The binder covers a patch of strands and loops on a DUF1653 domain-containing protein from the Pseudomonas syringae group. The strands present aromatic side chains, a proline and an arginine, while the neighbouring loops add a tyrosine and charges of both signs.

Target sequence: MQLQPGLYRHYKGPQYRVFSVARHSETEEEVVFYQALYGDFGMWVRPLSMFLESVEVDGEHVPRFALVEAEPSLFSPT

The starting binder is a nanobody of 122 residues: AVQLQASGGGFVQPGGSLRLSCAASGFTFSGTVTNWFRQAPGKEREFVSEILDGSDFIYYADSVKGRFTISRDNSKNTVYLQMNSLRAEDTATYYCAKSHGDHFFYENSNYWGQGTQVTVSS

Modelled complex:
């Protein structure tokens, strides 16, 4: 599954930069590689399915992470 | 191993204050979410508050908002819960917890400390 690289906002407010989706070499689960844009700018991976989930806030469904600004992929298959 | 130990509970009259501490070890606080929960006898465990380290993103349950303040001291690996204007319904065992990584409470909280009893009674 493809995910647009770029700047995202978690529905609770914090922002992150998404770089790519990769497969975990042992489990084959798809993971999102991203960086926190606060604190010490930590690097994380998270299950793609969890990243893409919608959550219910005050009776409305919103994305857990919403795209703020698209960026070009750093990684090309070619 | 991840260990979390809550302390600072006690008996207090309505309107009083207590400060809970949660000593943590076995993980790096940076970029992680820490939570407070409480459970009264015969009731389900209730979310109280959470804090995302390295930012000002803090959340409170409606029942405690304006009365409780969560904070962290990373030099002491400790999370605090300042409880003011205490009420009888705040009587519970209070637990501190750590979520997986940067996950907020809604997503999961998998590391759990021993609790500390808070009793609010005249």
């Amino acid at each position: 599954m493809q995910l647009q690289p770029g700047l995202y906002r978690h529905y609770k407010g914090p922002q992150y930069r998404v770089f790519s989706v990769a497969r975990h070499s042992e489990t084959e689960e798809e993971v999102v590689f991203y960086q926190a844009l606060y604190g010490d700018f930590g690097m994380w991976v998270r299950p793609l399915s969890m990243f893409l989930e919608s959550v219910e806030v005050d009776g409305e469904h919103v994305p857990r992470f919403a795209l703020v600004e698209a960026e070009p992929s750093l990684f090309s298959p070619t | 191993a991840v260990q979390l130990q809550a302390s600072g509970g006690g008996f207090v009259q309505p309107g009083g204050s207590l400060r809970l501490s949660c000593a943590a070890s076995g993980f790096t606080f940076s970029g992680t979410v820490t939570n407070w929960f409480r459970q009264a006898p015969g009731k389900e465990r209730e979310f109280v508050s959470e804090i995302l380290d390295g930012s000002d993103f803090i959340y409170y349950a409606d029942s405690v908002k304006g009365r409780f303040t969560i904070s962290r001291d990373n030099s002491k690996n400790t999370v605090y819960l300042q409880m003011n204007s205490l009420r009888a319904e705040d009587t519970a065992t209070y637990y501190c917890a750590k979520s997986h990584g940067d996950h907020f409470f809604y997503e999961n909280s998998n590391y759990w400390g021993q609790g500390t009893q808070v009793t609010v009674s005249s």

All structures and binding changes described here come from computation, and none has been measured. Residues are numbered sequentially along each chain, with no antibody numbering scheme.

At the start, the binder's CDR2 region lies against target K12, G13, P14, Y38 and G39. Its CDR3 loop reaches target H10, K12, P14, Y34, W44, R46, M50 and R64, and S30 in CDR1 hydrogen-bonds to target D40. Each design is made from and compared with the template, meaning the best binder so far.

## Design 1: G31L/T32I/F57E

With G31L/T32I/F57E, the binder is predicted to bind much less tightly. In the template, G31 and T32 of CDR1 only graze target W44, while F57 of CDR2 rests on target G13 and P14. Glutamate would put a charge against that uncharged surface, but the variant has no reliable placement on the target, and no single edit can be blamed.

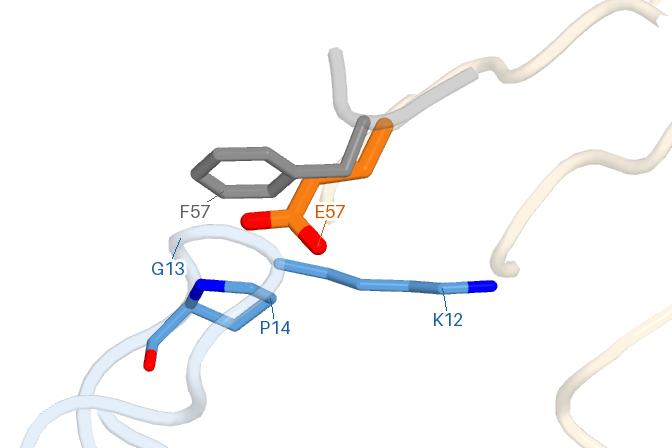
F57E is overlaid on the template's position near target K12, G13 and P14, with the old side chain gray, the new one orange and target residues blue. These views use one predicted model apiece and draw its polar contacts as dashes; the description keeps to bonds found in a majority of the models.

## Design 2: G31I/S55G/F104P

Here G31I/S55G/F104P is examined, and predicted binding is greatly diminished. Binder G31 gains bulk beside target W44, binder S55 loses the side chain next to target Y38, and proline replaces the CDR3 ring lying against target H10, K12 and P14. The new complex is too uncertain to show which change matters, and the template stays.

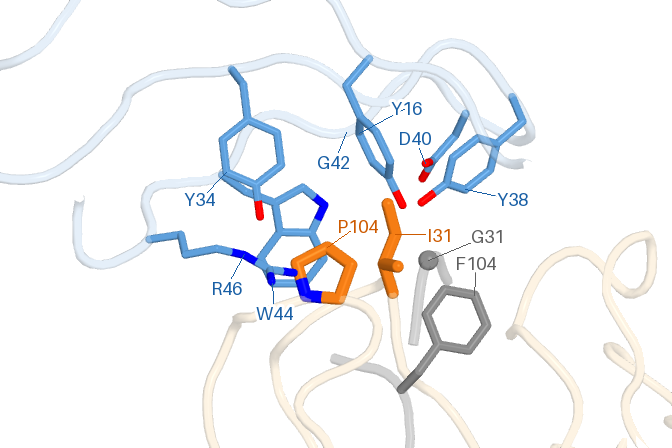
F104P and G31I are overlaid on the template's position, with target Y16, Y38, D40 and W44 among the residues drawn.

## Design 3: S55F/F57G/G101W

For the modelled complex, S55F/F57G/G101W is a strongly affinity-reducing change. It removes the binder's ring from target G13 and P14, and adds large rings where small residues sit by target Y38 and W44. Lost contact and crowding are both plausible, though no dependable structure emerges to distinguish them.

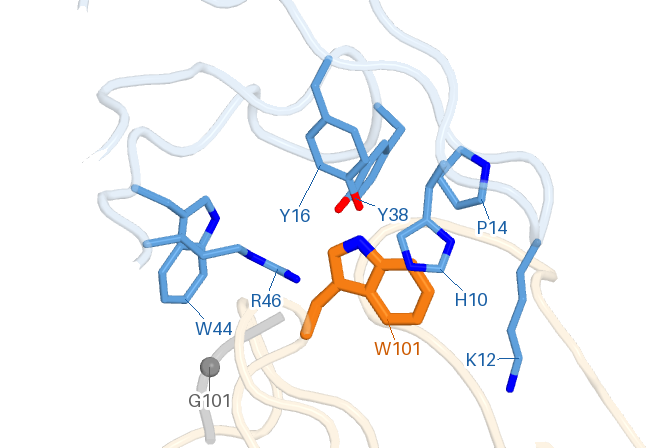
G101W is superimposed on the template's position, with target Y16, Y38, W44 and R46.

## Design 4: Y59S/H103D/F104Y

The model says Y59S/H103D/F104Y weakens the interface. Binder Y59 lies along target K12 and hydrogen-bonds to its backbone, a reach that serine probably lacks. Binder H103 leans on target R46 and M50, and the ring at binder 104 gains a hydroxyl. Where the new side chains settle is unresolved, so the cause stays open.

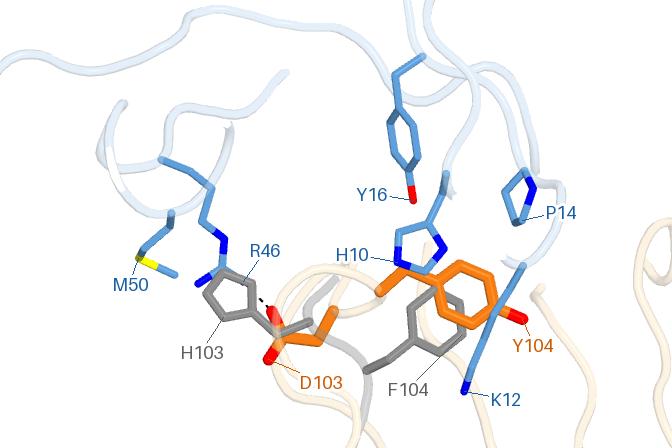
F104Y and H103D are shown with target H10, K12, P14, R46 and M50.

## Design 5: E50D/F57R/E107H

Should E50D/F57R/E107H be made, recognition of the target is expected to deteriorate sharply. Binder E50 forms a salt bridge with target K12, and binder E107 pairs with target R46 and R64. The edits shorten one acid, remove the other and bring an arginine near target K12. A poorer charge match is a reasonable inference, although the variant cannot be placed with confidence.

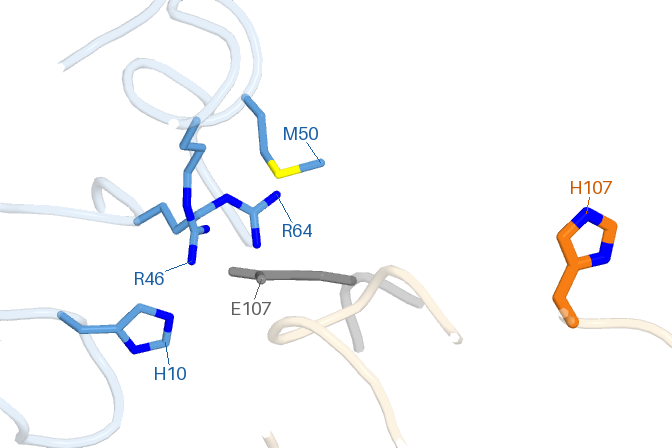
E107H is overlaid on the template's position, with target H10, R46, M50 and R64.

## Design 6: S30R/G54Q/F57T

If S30R/G54Q/F57T is tested, it is predicted to come out far behind the template. Binder S30 hydrogen-bonds to target D40, and the backbone of binder G54 bonds to that of target G39. Glycine may permit a turn that glutamine resists, and threonine offers target P14 less surface than phenylalanine. With no trustworthy bound arrangement, these remain possibilities.

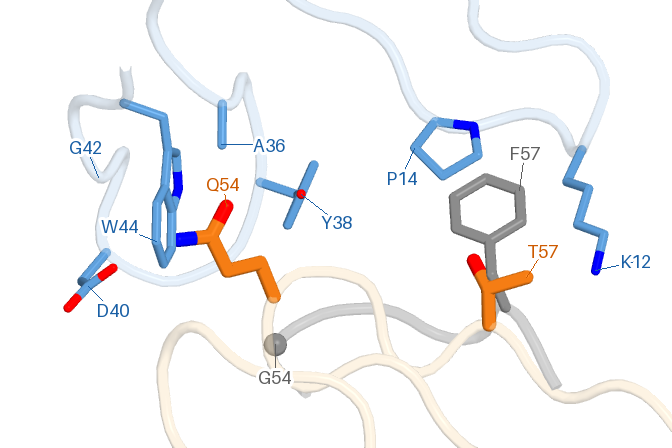
F57T and G54Q are superimposed on the template's position, with target K12, P14, Y38 and D40.

## Design 7: F104L

With F104L, the binder appears in the model to bind less tightly. Leucine still touches target H10, K12 and P14, but elsewhere binder S30 loses its hydrogen bond to target D40, and binder H103 loses contact with target R46. The branched side chain may seat the binder a little differently from the flat ring. Keeping the same neighbours does not guarantee the same fit.

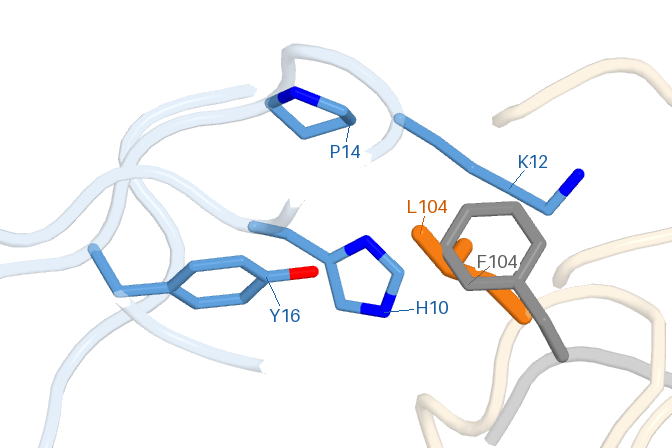
F104L is shown with target H10, K12, P14 and Y16.

## Design 8: E50Y/L52V/Y59L

Here E50Y/L52V/Y59L is examined, and computed binding falls steeply. Target K12 is held by a salt bridge from binder E50 and a hydrogen bond from binder Y59, and the edits remove both the acid and that hydroxyl. Valine also shortens binder L52, which touches target P14 and Y38. These losses could explain the result, but the new contacts cannot be established.

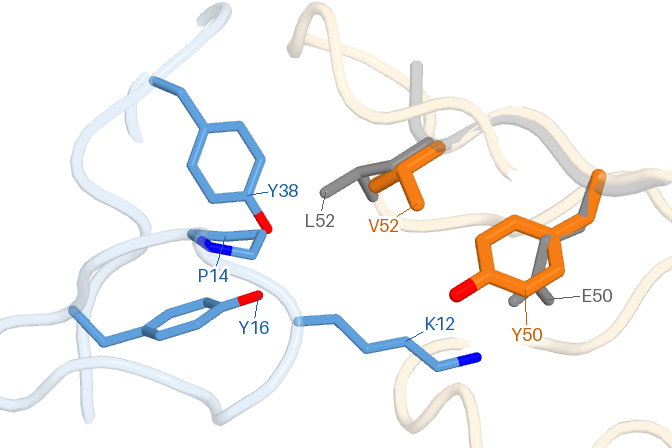
L52V and E50Y are overlaid on the template's position, with target K12, P14, Y16 and Y38.

## Design 9: L52I/F57Y/F104G

For the modelled complex, L52I/F57Y/F104G greatly reduces affinity. Binder L52, F57 and F104 all touch target P14, so even the two conservative edits disturb a shared patch, while glycine removes a side chain outright. The nonpolar cover over that proline may suffer, though the model settles on no convincing complex.

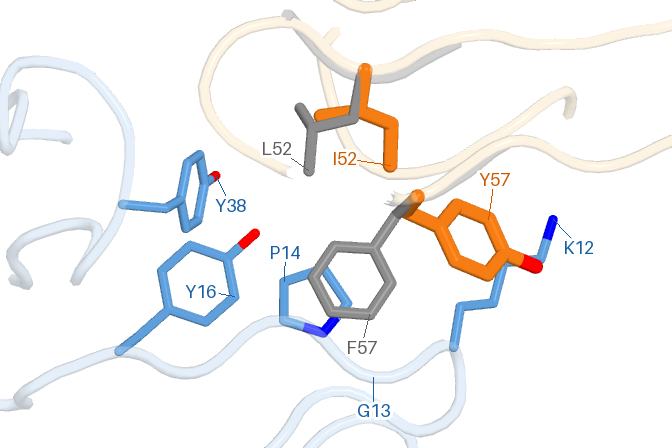
F57Y and L52I are superimposed on the template's position, with target G13, P14 and Y38.

## Design 10: G31I/F104P/E107D

The model says G31I/F104P/E107D severely weakens the interface. Aspartate keeps the charge of binder E107 but has less reach toward target H10, R46 and R64. The other edits recur from design 2, again together, so their effects cannot be separated. The bound geometry is uncertain, and the starting binder remains the template.

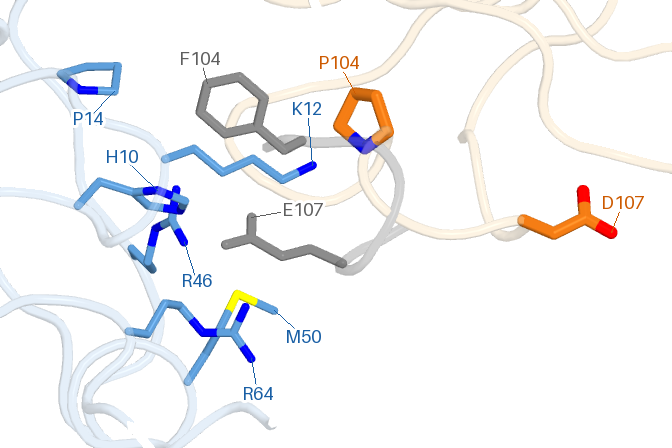
E107D and F104P are overlaid on the template's position, with target H10, P14, R46 and R64.

## Design 11: D102P/H103L/F104P

Should D102P/H103L/F104P be made, recognition is predicted to improve, and this design becomes the template. Binder D102 gives up its salt bridge to target R46 and its hydrogen bond to target Y34. In exchange, P102 nestles against target Y16, Y34, A36 and W44, and its backbone hydrogen-bonds to target Y16 and Y38. Binder L103 keeps contact with target R46, leaves M50 and gains Y16, Y34 and F65. Binder P104 touches the same residues as the phenylalanine it replaces.

Elsewhere the binder loses hydrogen bonds from S30 to target D40 and from E107 to target H10, along with the packing of Y59 against target K12. A stiffer, nonpolar loop probably suits the aromatic surface well enough to outweigh this, though the credit belongs to the edits jointly. F104P also appears in designs 2 and 10, a reminder that a poor combination does not condemn each of its parts.

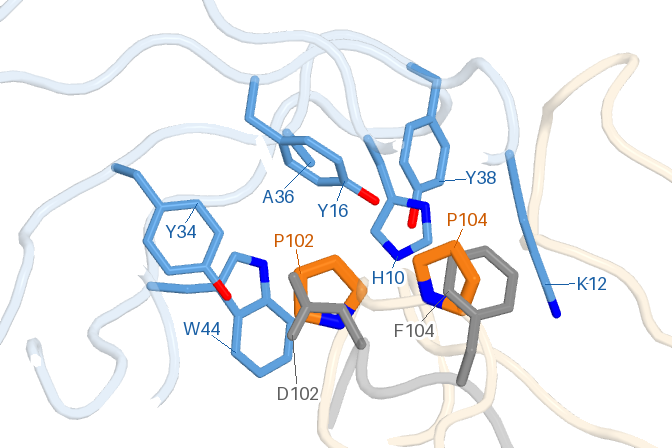
D102P and F104P are shown with target H10, Y16, Y34, A36, Y38 and W44.

## Design 12: S99A/L103I/Y106Q

If S99A/L103I/Y106Q is tested, it is expected to come out ahead of the template. Binder position 99 has no consistent target contact before or after, and I103 meets the same target residues as leucine. Binder Q106 keeps the tyrosine's contact with target R64 and adds a hydrogen bond to target R46, while binder Y59 again lies along target K12. The added bond may help, but no edit is isolated here. All three are carried forward.

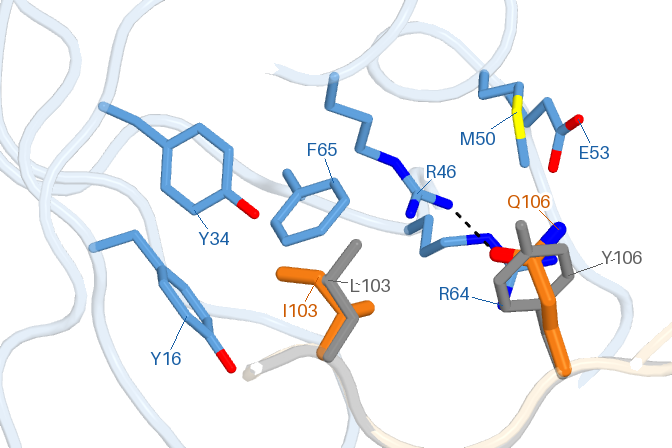
L103I and Y106Q are shown with target Y16, Y34, R46, R64 and F65.

## Design 13: G54T/Y59L/P102I

With G54T/Y59L/P102I, the binder is predicted to hold the target far less tightly. In this template, binder G54 only brushes target G39. Leucine cannot make the side-chain hydrogen bond from binder Y59 to target K12, and isoleucine replaces the compact proline among the target's aromatic rings. Any of these edits might disturb the fit, but the variant's placement is unreliable. The template is unchanged.

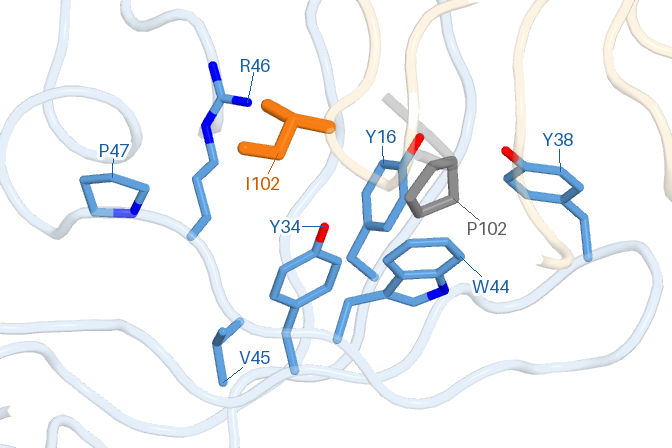
P102I is overlaid on the template's position, with target Y16, Y34, Y38 and W44.

## Design 14: I103W

Here I103W is examined, and modelled binding is greatly diminished. Tryptophan keeps the contacts with target Y16, Y34, R46 and F65, extends to target M50, F51 and R64, and hydrogen-bonds to target Y34. These contacts do not explain the loss. The large ring may strain the loop or crowd the site, and isoleucine stays.

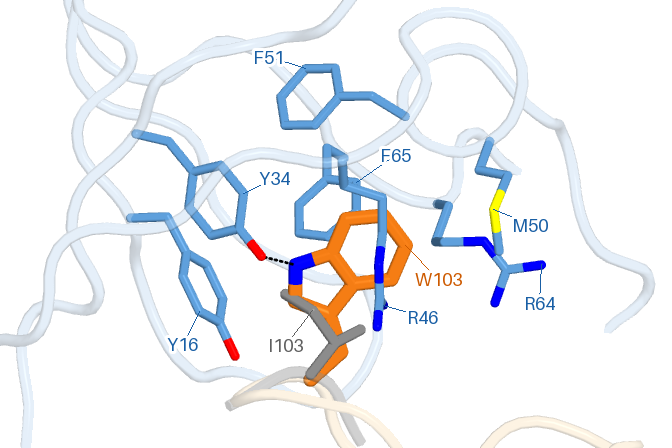
I103W is shown with target Y16, Y34, R46, M50, F51, R64 and F65.

## Design 15: Q106E

For the binder in complex with the target, Q106E is predicted to enhance affinity, and it joins the template. Glutamate has nearly the shape of glutamine and still lies against target R64, but the hydrogen bond to target R46 gives way to salt bridges with R46 and R64. The new charge also sits near the like charge of target E53. Attraction to the arginines presumably outweighs that repulsion.

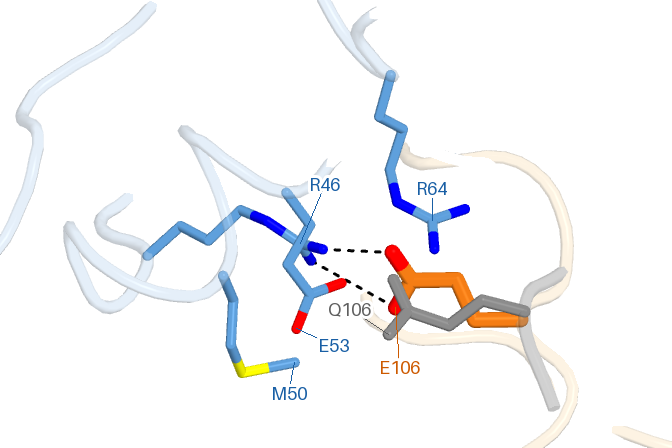
Q106E is shown with target R46, M50, E53 and R64.

## Design 16: P102L

The model says P102L greatly weakens the interface. Leucine keeps the backbone hydrogen bonds to target Y16 and Y38 and still touches target A36, Y38 and W44, but it no longer packs against target Y16 and Y34. A new hydrogen bond from the backbone of binder G101 to target Y34 does not make up the difference. Proline's compact shape and restricted backbone probably matter here, which is also consistent with design 13.

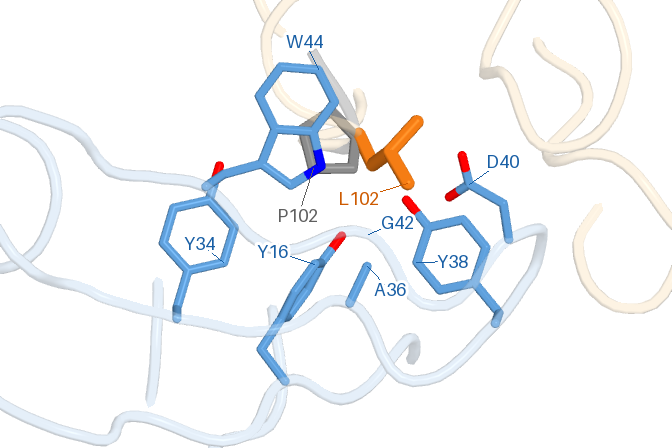
P102L is shown with target Y16, Y34, A36, Y38 and W44.

## What this target wants

The best binder is design 15, which carries S99A/D102P/H103I/F104P/Y106E relative to the start. It is predicted to bind far better than the starting nanobody, and its interface is modelled with confidence.

Its sequence is: AVQLQASGGGFVQPGGSLRLSCAASGFTFSGTVTNWFRQAPGKEREFVSEILDGSDFIYYADSVKGRFTISRDNSKNTVYLQMNSLRAEDTATYYCAKAHGPIPFEENSNYWGQGTQVTVSS

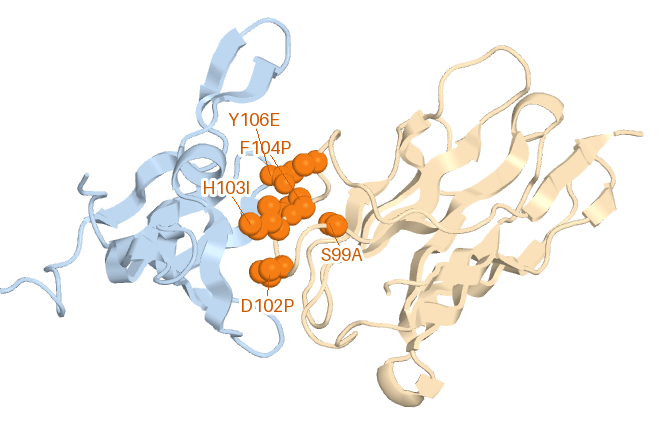
The whole final complex is shown with the target pale blue, the binder pale orange and the side chains that differ from the start as orange spheres.

The predictions favor a compact, nonpolar CDR3 segment with an acid beside it. Proline at binder 102 fits among target Y16, Y34, A36, Y38 and W44 while its backbone accepts hydrogen bonds. A medium aliphatic side chain at 103, isoleucine or leucine, meets target Y16, Y34, R46 and F65. In that setting, proline at 104 covers target H10, K12 and P14, and glutamate at 106 pairs with target R46 and R64. Single edits most directly support binder P102, E106 and a size limit at 103.

The predictions also favor keeping the starting CDR2. Binder E50 and Y59 give target K12 an acid and a hydrogen-bonding ring, L52 and F57 cover target P14 with nonpolar surface, and the small G54 and S55 meet target G39 and Y38. Every design that alters these positions fares worse, though always with several edits at once, so their individual importance is inferred.

The changes to avoid, on these predictions, are leucine at binder 102, tryptophan at 103, leucine at 104 in the starting loop, and combinations that strip the partners from target K12 and P14. A matching shape and a well-placed charge appear to serve this surface better than a larger side chain that simply touches more of it.